Nanobody substitutions at an acidic face of a YbjN domain-containing protein

A tryptophan on a β-strand, set among numerous glutamates and several arginines, marked the site addressed on this alphaproteobacterial YbjN domain-containing protein. The binder was a nanobody. All structures and outcomes were computed rather than measured, so every verdict on binding is a prediction drawn from a modelled interface.

Target sequence: MSTLLSSVEIRDNNPLDIVERVAGAADIPFERYNEEELLAAHYTGPWCEYEMWFAYSAEVDALEFRCGYDMKVPDERLADIHGLLALINENLWLGHFDLRQDERRPTWRHTFIFRGAPQPAEAQIEDVLGIALQECNRFYPAFQHVIWAGKSPREALDSALFETAGEA

Starting nanobody: QVQLVESGGGLVQAEGSLRLSCLVSGDLFSSGMLGWYRQAPGKQREFVARILSWGDIKYADSVRGRFTISKDNSKKTLYLQMGSLQPEDTAVYYCRLIYFGDYWGQGTQVTVSS

Backbone model:
């Protein structure tokens, strides 16, 4: 007797369904593109609008999350932004910031892989969203200091972390 | 404003090849999602392929292994390389961009003769 649980589980266990429930509870209005297996939202942060994406790859059982800043790094600041990314990422315990050359948007990202395991639980999705927002909120001023104030990566990071720590 | 203009459609024999192009005006080419869709006569528009700005690609099962989506950022052009074409691939092919807005081209006709 074939198990009906396998067919029901497959239909009901799209990880994007879980993301939508979690995001709905957090009032993050993702728009869903079903055939594309994609969720997209804007989120208003303290500094700028964040661009949030979830992409599900059923072929490899992976769920990718991205949270990007509303900014574009100019060519003349790329080397310093690369230096800043290295310094910021030393301070991260989950995910990382990167910069795609063709987009020039600093982005925090994290990918769940779960082939041979259960898809991500609601709590894991909640944690990734919360951590992403915390880290994006925390480090945005460092990116701004390099791009618009012309500071070195170390100066920009120290200024951003000192001001935040000193206000506690 | 964002405009999408498809080209490269035409008549081709079965087992033949075509390359479709979609030129995207404006600054959104490197953001979000770019995709190809198609609509055969009397049928609903269906998903063919998409590429996310960071390179992740998905194909519809019906075209996997025969079609290849790609893009050229310098030319702001999305491509669909179609191989091993069959009469069932006959449709109007549409380019789409999704970036907190939904943009469609006017389509290009592909006809595959048996």
């Amino acid at each position: 007797m074939s198990t009906l649980l396998s067919s029901v589980e497959i239909r009901d266990n799209n990880p994007l369904d879980i993301v939508e429930r979690v995001a709905g509870a957090a009032d993050i209005p993702f728009e869903r593109y079903n055939e594309e297996e994609l969720l997209a939202a804007h989120y208003t942060g303290p500094w700028c609008e964040y661009e949030m994406w979830f992409a599900y790859s059923a072929e490899v059982d992976a769920l990718e999350f991205r949270c990007g800043y509303d900014m574009k790094v100019p060519d003349e600041r790329l080397a310093d932004i690369h230096g800043l990314l290295a310094l910021i990422n030393e301070n991260l315990w989950l995910g990382h910031f990167d910069l795609r050359q063709d987009e020039r948007r600093p982005t925090w990202r994290h990918t769940f892989i779960f082939r041979g395991a259960p898809q991500p639980a609601e709590a894991q999705i909640e944690d990734v969203l919360g951590i992403a927002l915390q880290e994006c909120n925390r480090f945005y001023p460092a990116f701004q200091h390099v791009i618009w104030a012309g500071k070195s990566p170390r100066e920009a990071l120290d200024s951003a972390l000192f001001e935040t720590a000193g206000e506690a | 404003q964002v405009q999408l203009v498809e080209s490269g459609g035409g008549l081709v024999q079965a087992e033949g090849s075509l390359r479709l192009s979609c030129l995207v005006s404006g600054d959104l080419f490197s953001s979000g999602m770019l995709g190809w869709y198609r609509q055969a006569p009397g049928k609903q528009r269906e998903f063919v392929a998409r590429i996310l700005s960071w390179g992740d690609i998905k194909y519809a099962d019906s075209v996997r292994g025969r079609f290849t989506i790609s893009k050229d950022n310098s030319k702001k052009t999305l491509y669909l390389q179609m191989g091993s074409l069959q009469p069932e691939d006959t449709a109007v092919y549409y380019c789409r961009l999704i970036y907190f807005g939904d943009y469609w081209g006017q389509g290009t006709q592909v006809t595959v003769s048996s």

Residues were numbered sequentially along each chain, without an antibody numbering scheme. Each mutant was made from, and compared with, the best nanobody so far, termed the baseline. Its substitutions were assessed together.

Mutant 1. K58S/Y99P was expected to hurt. In CDR2, Lys58 had formed a salt bridge with target Glu37, whereas serine only grazed target Glu35. In CDR3, proline lay against target Ala40 and Trp53 but lacked the hydrogen bonds of Tyr99 to target Glu51 and Arg105. Either loss could have contributed, and the starting design remained the baseline.

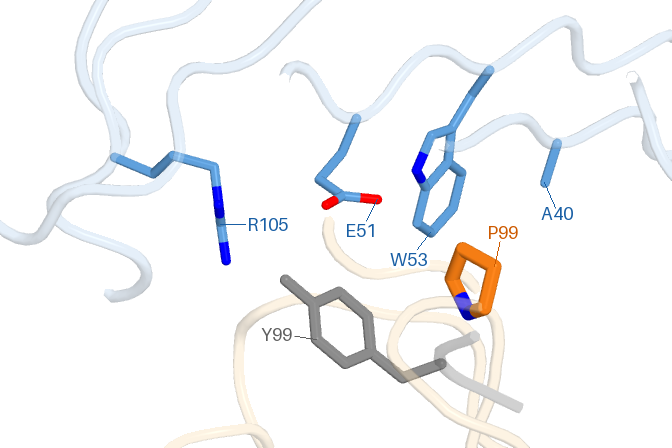
Y99P near target Ala40, Glu51, Trp53 and Arg105, with the old side chain gray, the new one orange and target residues blue. Dashes in these pictures mark polar contacts in a single prediction; the text counts only contacts that most of the models share.

Mutant 2. The predicted effect of R96E/Y99T was negative. Thr99 kept a hydrogen bond to target Glu51, but not to Arg105. Reversing the charge at CDR3 position 96 removed the salt bridge to target Glu36, plausibly a poor exchange on so acidic a surface. Neither substitution was kept.

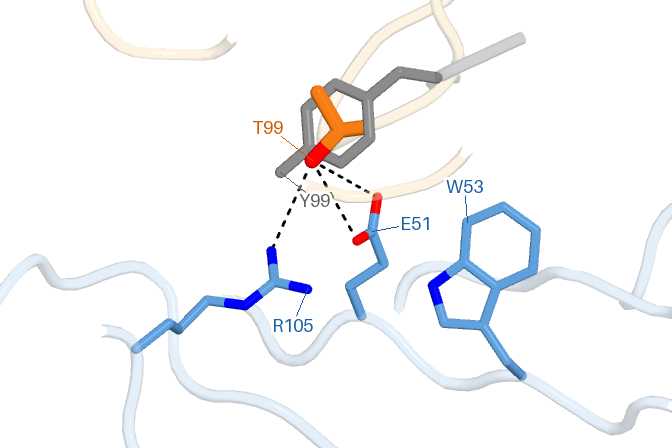
Y99T beside target Glu51, Trp53 and Arg105.

Mutant 3. I98E/F100V was far inferior by the score. In CDR3, Ile98 had rested on target Tyr33, and Phe100 on target Ala40, Ala41, His42 and Glu51. The mutant could not be placed reliably, so any explanation was tentative: a carboxylate may have suited the tyrosine ring poorly, and valine offered less reach. The pair was discarded.

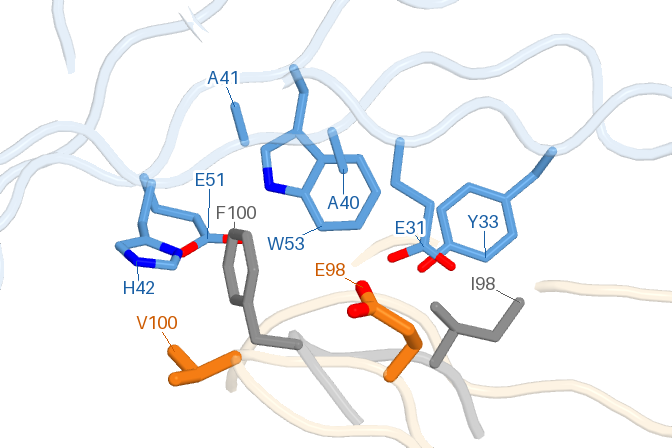
I98E/F100V with target Tyr33, Ala40, Ala41, His42 and Glu51.

Mutant 4. F29L/Y99R left the score essentially unchanged. Neither residue at CDR1 position 29 touched the target steadily. Arg99 gave up the tyrosine's hydrogen bonds and sat near the like charge of target Arg105. Binder Ser30 and Ser53 also lost hydrogen bonds, perhaps offset by a new salt bridge from binder Asp27 to target Lys72. The baseline stood.

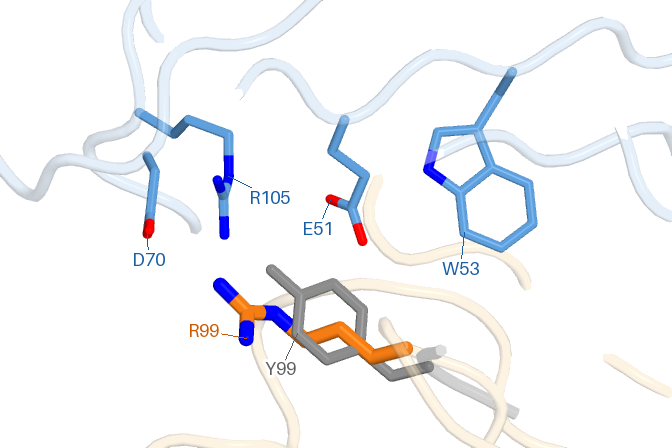
Y99R near target Glu51, Trp53, Asp70 and Arg105.

Mutant 5. S31L/R96W was expected to hurt severely, and its binding orientation was uncertain. Ser31 in CDR1 had only brushed target Glu103 and Arg105, while Arg96 had paired with target Glu36. Large hydrophobic groups probably matched these charged surroundings badly, and both were dropped.

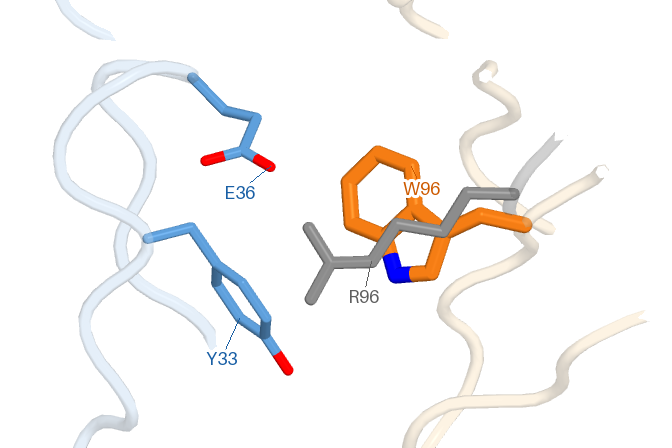
R96W beside target Tyr33 and Glu36.

Mutant 6. For L52A/F100I, the predicted effect was negative. Alanine in CDR2 lost the hydrophobic contact of Leu52 with target Leu38. Ile100 retained only target His42 among the phenylalanine's partners, and binder Trp54 no longer lay against target Glu64. Thinner packing was a likely cause, and the baseline was retained.

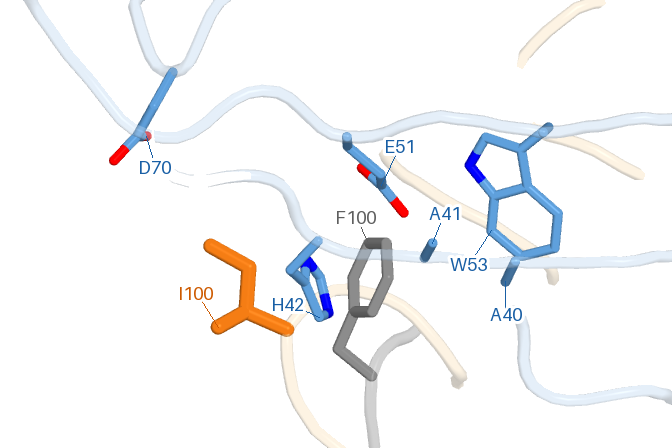
F100I among target Ala40, Ala41, His42 and Glu51.

Mutant 7. S30T/R50E scored about level with the baseline. In CDR1, Thr30 preserved the hydrogen bond to the backbone of target Asp102 and added packing there. In CDR2, Glu50 still touched target Glu36 but lost the arginine's hydrogen bond to its backbone. The contacts did not explain why an added acid was tolerated here. Neither change was adopted.

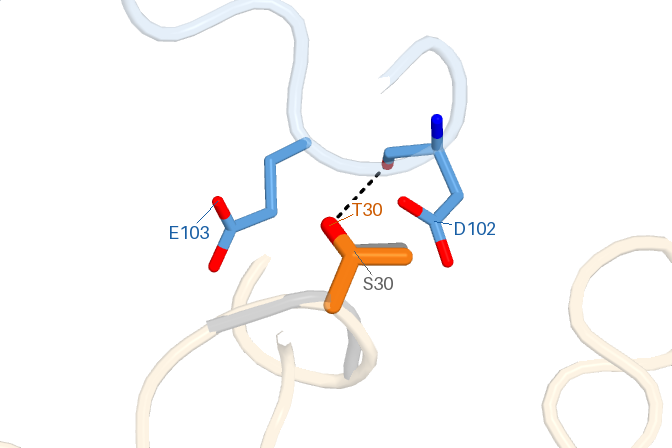
S30T beside target Asp102 and Glu103.

Mutant 8. S30N/Y99I was superior by the score. Asn30 kept the hydrogen bond to the backbone of target Asp102 and also packed against that residue. Ile99 stayed against target Glu51 without the tyrosine's hydrogen bonds, while binder Ser31 gained hydrogen bonds to target Glu103 and Arg105. A closer fit of CDR1 to this target loop may have outweighed the loss. This mutant became the baseline.

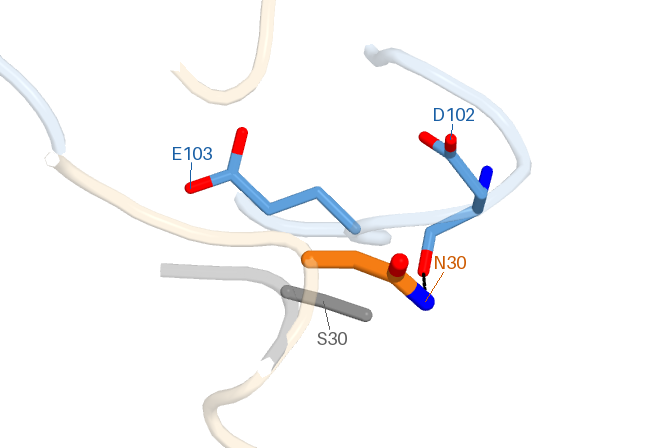
S30N beside target Asp102 and Glu103.

Mutant 9. S31T/S53R was expected to hurt. Thr31 lost the serine's hydrogen bonds to target Glu103 and Arg105. In CDR2, Arg53 exchanged a backbone hydrogen bond with target Arg100 for salt bridges to target Glu51 and Glu103, but approached the positive Arg105. Binder Asn30 also packed less closely. The new ion pairs apparently failed to compensate, and the mutant was set aside.

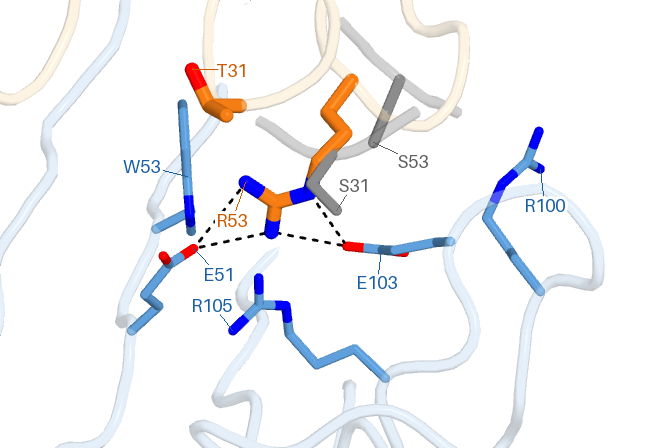
S31T/S53R with target Glu51, Arg100, Glu103 and Arg105.

Mutant 10. The predicted effect of G32N/I98P was strongly negative, and no dependable complex emerged. Gly32 in CDR1 had lain at the edge of contact with target Trp53 and Glu103, and Ile98 had packed against target Tyr33 and Trp53. Asparagine may have crowded the space, or proline may have distorted CDR3. The baseline was unchanged.

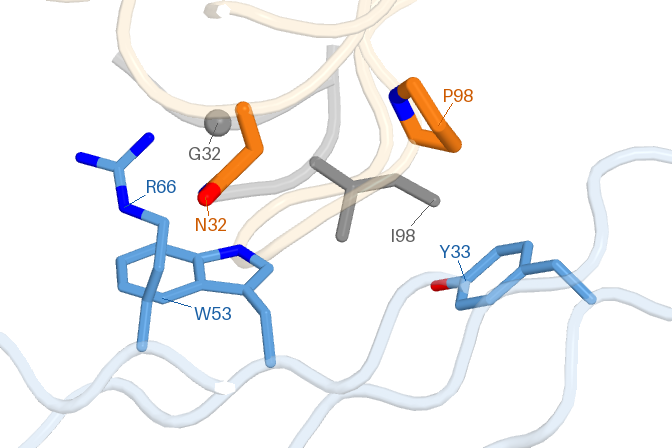
G32N/I98P near target Tyr33, Trp53 and Arg66.

Mutant 11. R50L/S53T proved far inferior by the score, with no trustworthy placement. Leucine could not reproduce the hydrogen bond from Arg50 to the backbone of target Glu36, though mutant 7 had tolerated that loss. Threonine added a branch where the backbone of Ser53 had bonded to target Arg100. The cause remained unresolved, and neither was kept.

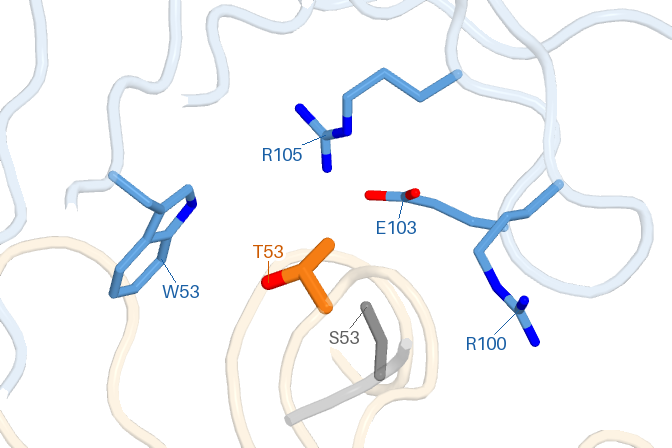
S53T near target Trp53, Arg100, Glu103 and Arg105.

Mutant 12. N30S/F100W was expected to hurt. Restoring serine kept the hydrogen bond to target Asp102 but removed the packing. Trp100 contacted target His42, Glu51 and Asp70, as Phe100 did in this baseline, and added Tyr50, yet lost a backbone hydrogen bond to Glu51. The larger ring seemingly did not make up for these losses, so Asn30 and Phe100 stayed.

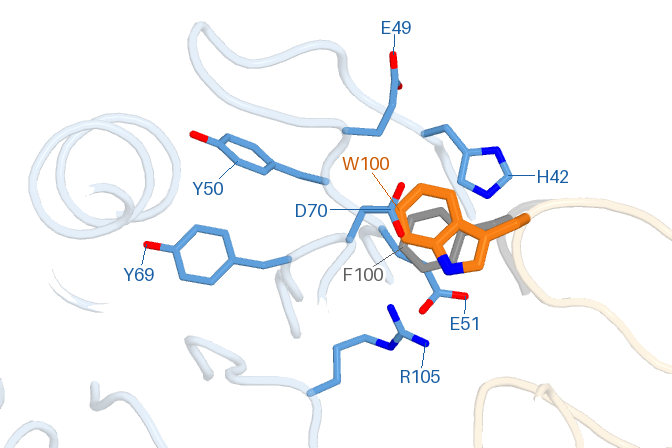
F100W among target His42, Tyr50, Glu51 and Asp70.

Mutant 13. With S31R/F100K, the predicted effect was positive. Arg31 replaced the serine's hydrogen bonds with a salt bridge to target Glu51 and packed against target Glu103 and Arg105, despite the latter's like charge. Lys100 stayed against target His42, hydrogen-bonded to it through the backbone, and formed a salt bridge with target Asp70. Long cationic side chains probably suited this patch by combining packing with ion pairing. Both entered the baseline.

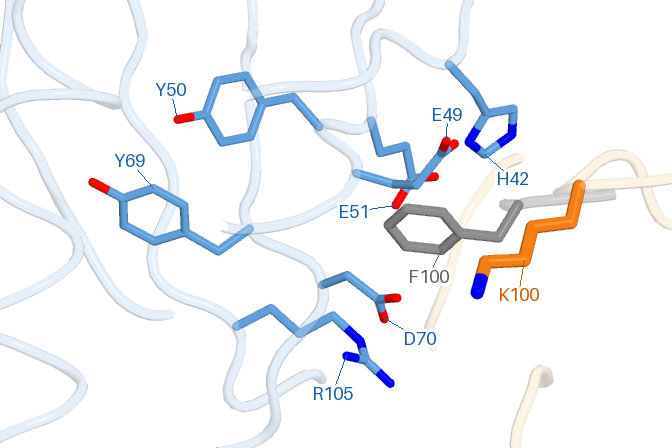
F100K among target His42, Glu49, Glu51 and Asp70.

Mutant 14. F29L/I98V was expected to help. Leu29 made no steady target contact, and Val98 preserved the packing on target Tyr33. Elsewhere, binder Asp27 paired with target Lys72, as in mutant 4, and binder Lys100 with target Glu49. Binder Ser53 switched its hydrogen bond from target Arg100 to Glu103, while binder Asn73 and Ile99 lost contacts. The benefit thus appeared indirect, perhaps from repositioned loops, and both substitutions were carried forward.

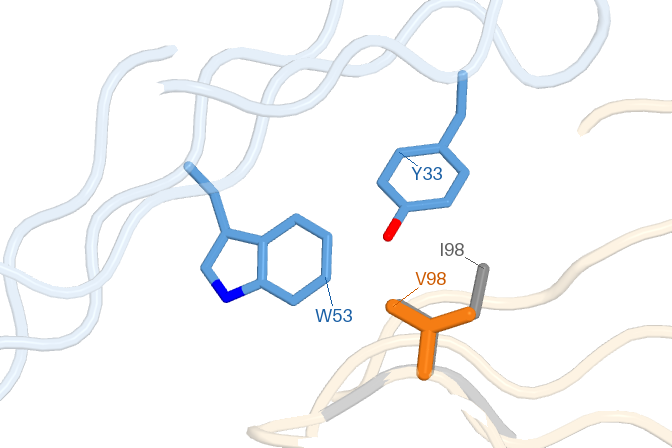
I98V beside target Tyr33 and Trp53.

Mutant 15. By the score, L52Y/R96K was far inferior, and the complex could not be modelled with confidence. Tyrosine may have been too bulky where Leu52 met target Leu38. Lysine conserved the charge of Arg96, but perhaps could not both lie on target Tyr33 and pair with target Glu36. The baseline was kept.

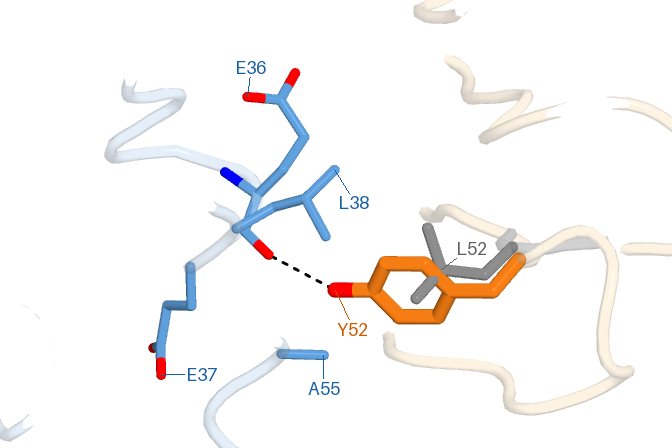
L52Y near target Glu36, Glu37, Leu38 and Ala55.

Mutant 16. The predicted effect of G32N/R96I was strongly negative, again without a reliable pose. Asparagine added bulk where Gly32 had skirted target Glu51 and Trp53, and isoleucine could not sustain the salt bridge from Arg96 to target Glu36. Either could have been responsible, and neither was retained.

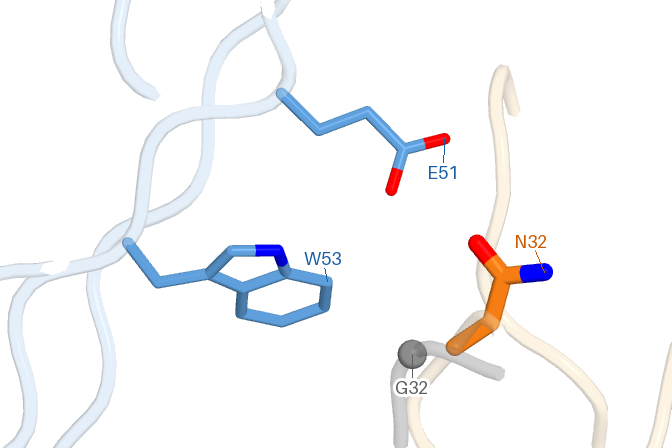
G32N beside target Glu51 and Trp53.

The best design overall was mutant 14, which carried F29L/S30N/S31R/I98V/Y99I/F100K. It was predicted to be far superior to the start, with a confidently modelled interface.

Final nanobody: QVQLVESGGGLVQAEGSLRLSCLVSGDLLNRGMLGWYRQAPGKQREFVARILSWGDIKYADSVRGRFTISKDNSKKTLYLQMGSLQPEDTAVYYCRLVIKGDYWGQGTQVTVSS

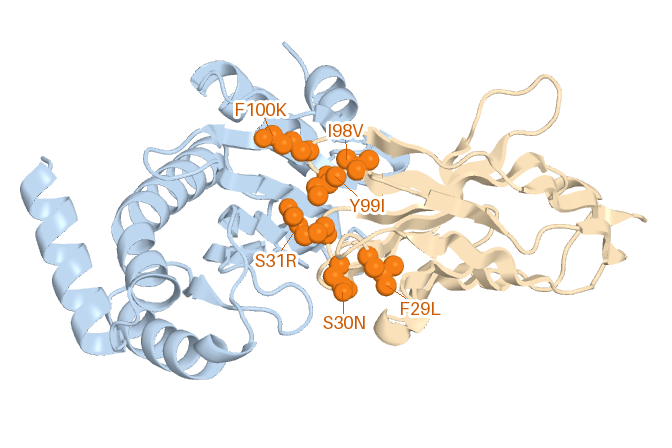
The final complex, with the target pale blue, the binder pale orange and side chains differing from the start shown as orange spheres.

The predictions favored a binder that met the target's acids with well-placed basic side chains: Arg96 at Glu36, Lys58 at Glu37, Arg31 at Glu51 and Lys100 near Glu49 and His42. Binder Tyr37, Phe47 and Arg50 further enclosed target Glu36. Binder Trp54, which was never varied, packed against target Trp53, Glu64, Arg66 and Arg100. Medium-sized aliphatic residues suited the nonpolar spots, with binder Leu52 on target Leu38 and binder Val98 or Ile98 on target Tyr33. Small polar residues suited the target loop, with binder Asn30 at Asp102 and binder Ser53 at Glu103.

The predictions disfavored every mutant that replaced binder Arg96, even with lysine, or that altered Gly32, Leu52 or Ser53. Mutants with acid or proline at position 98, or with valine, isoleucine or tryptophan at position 100, also fared worse. Because substitutions came in pairs, these preferences remained inferences, but together they pointed to precisely positioned charge and snug packing over added charge or bulk alone.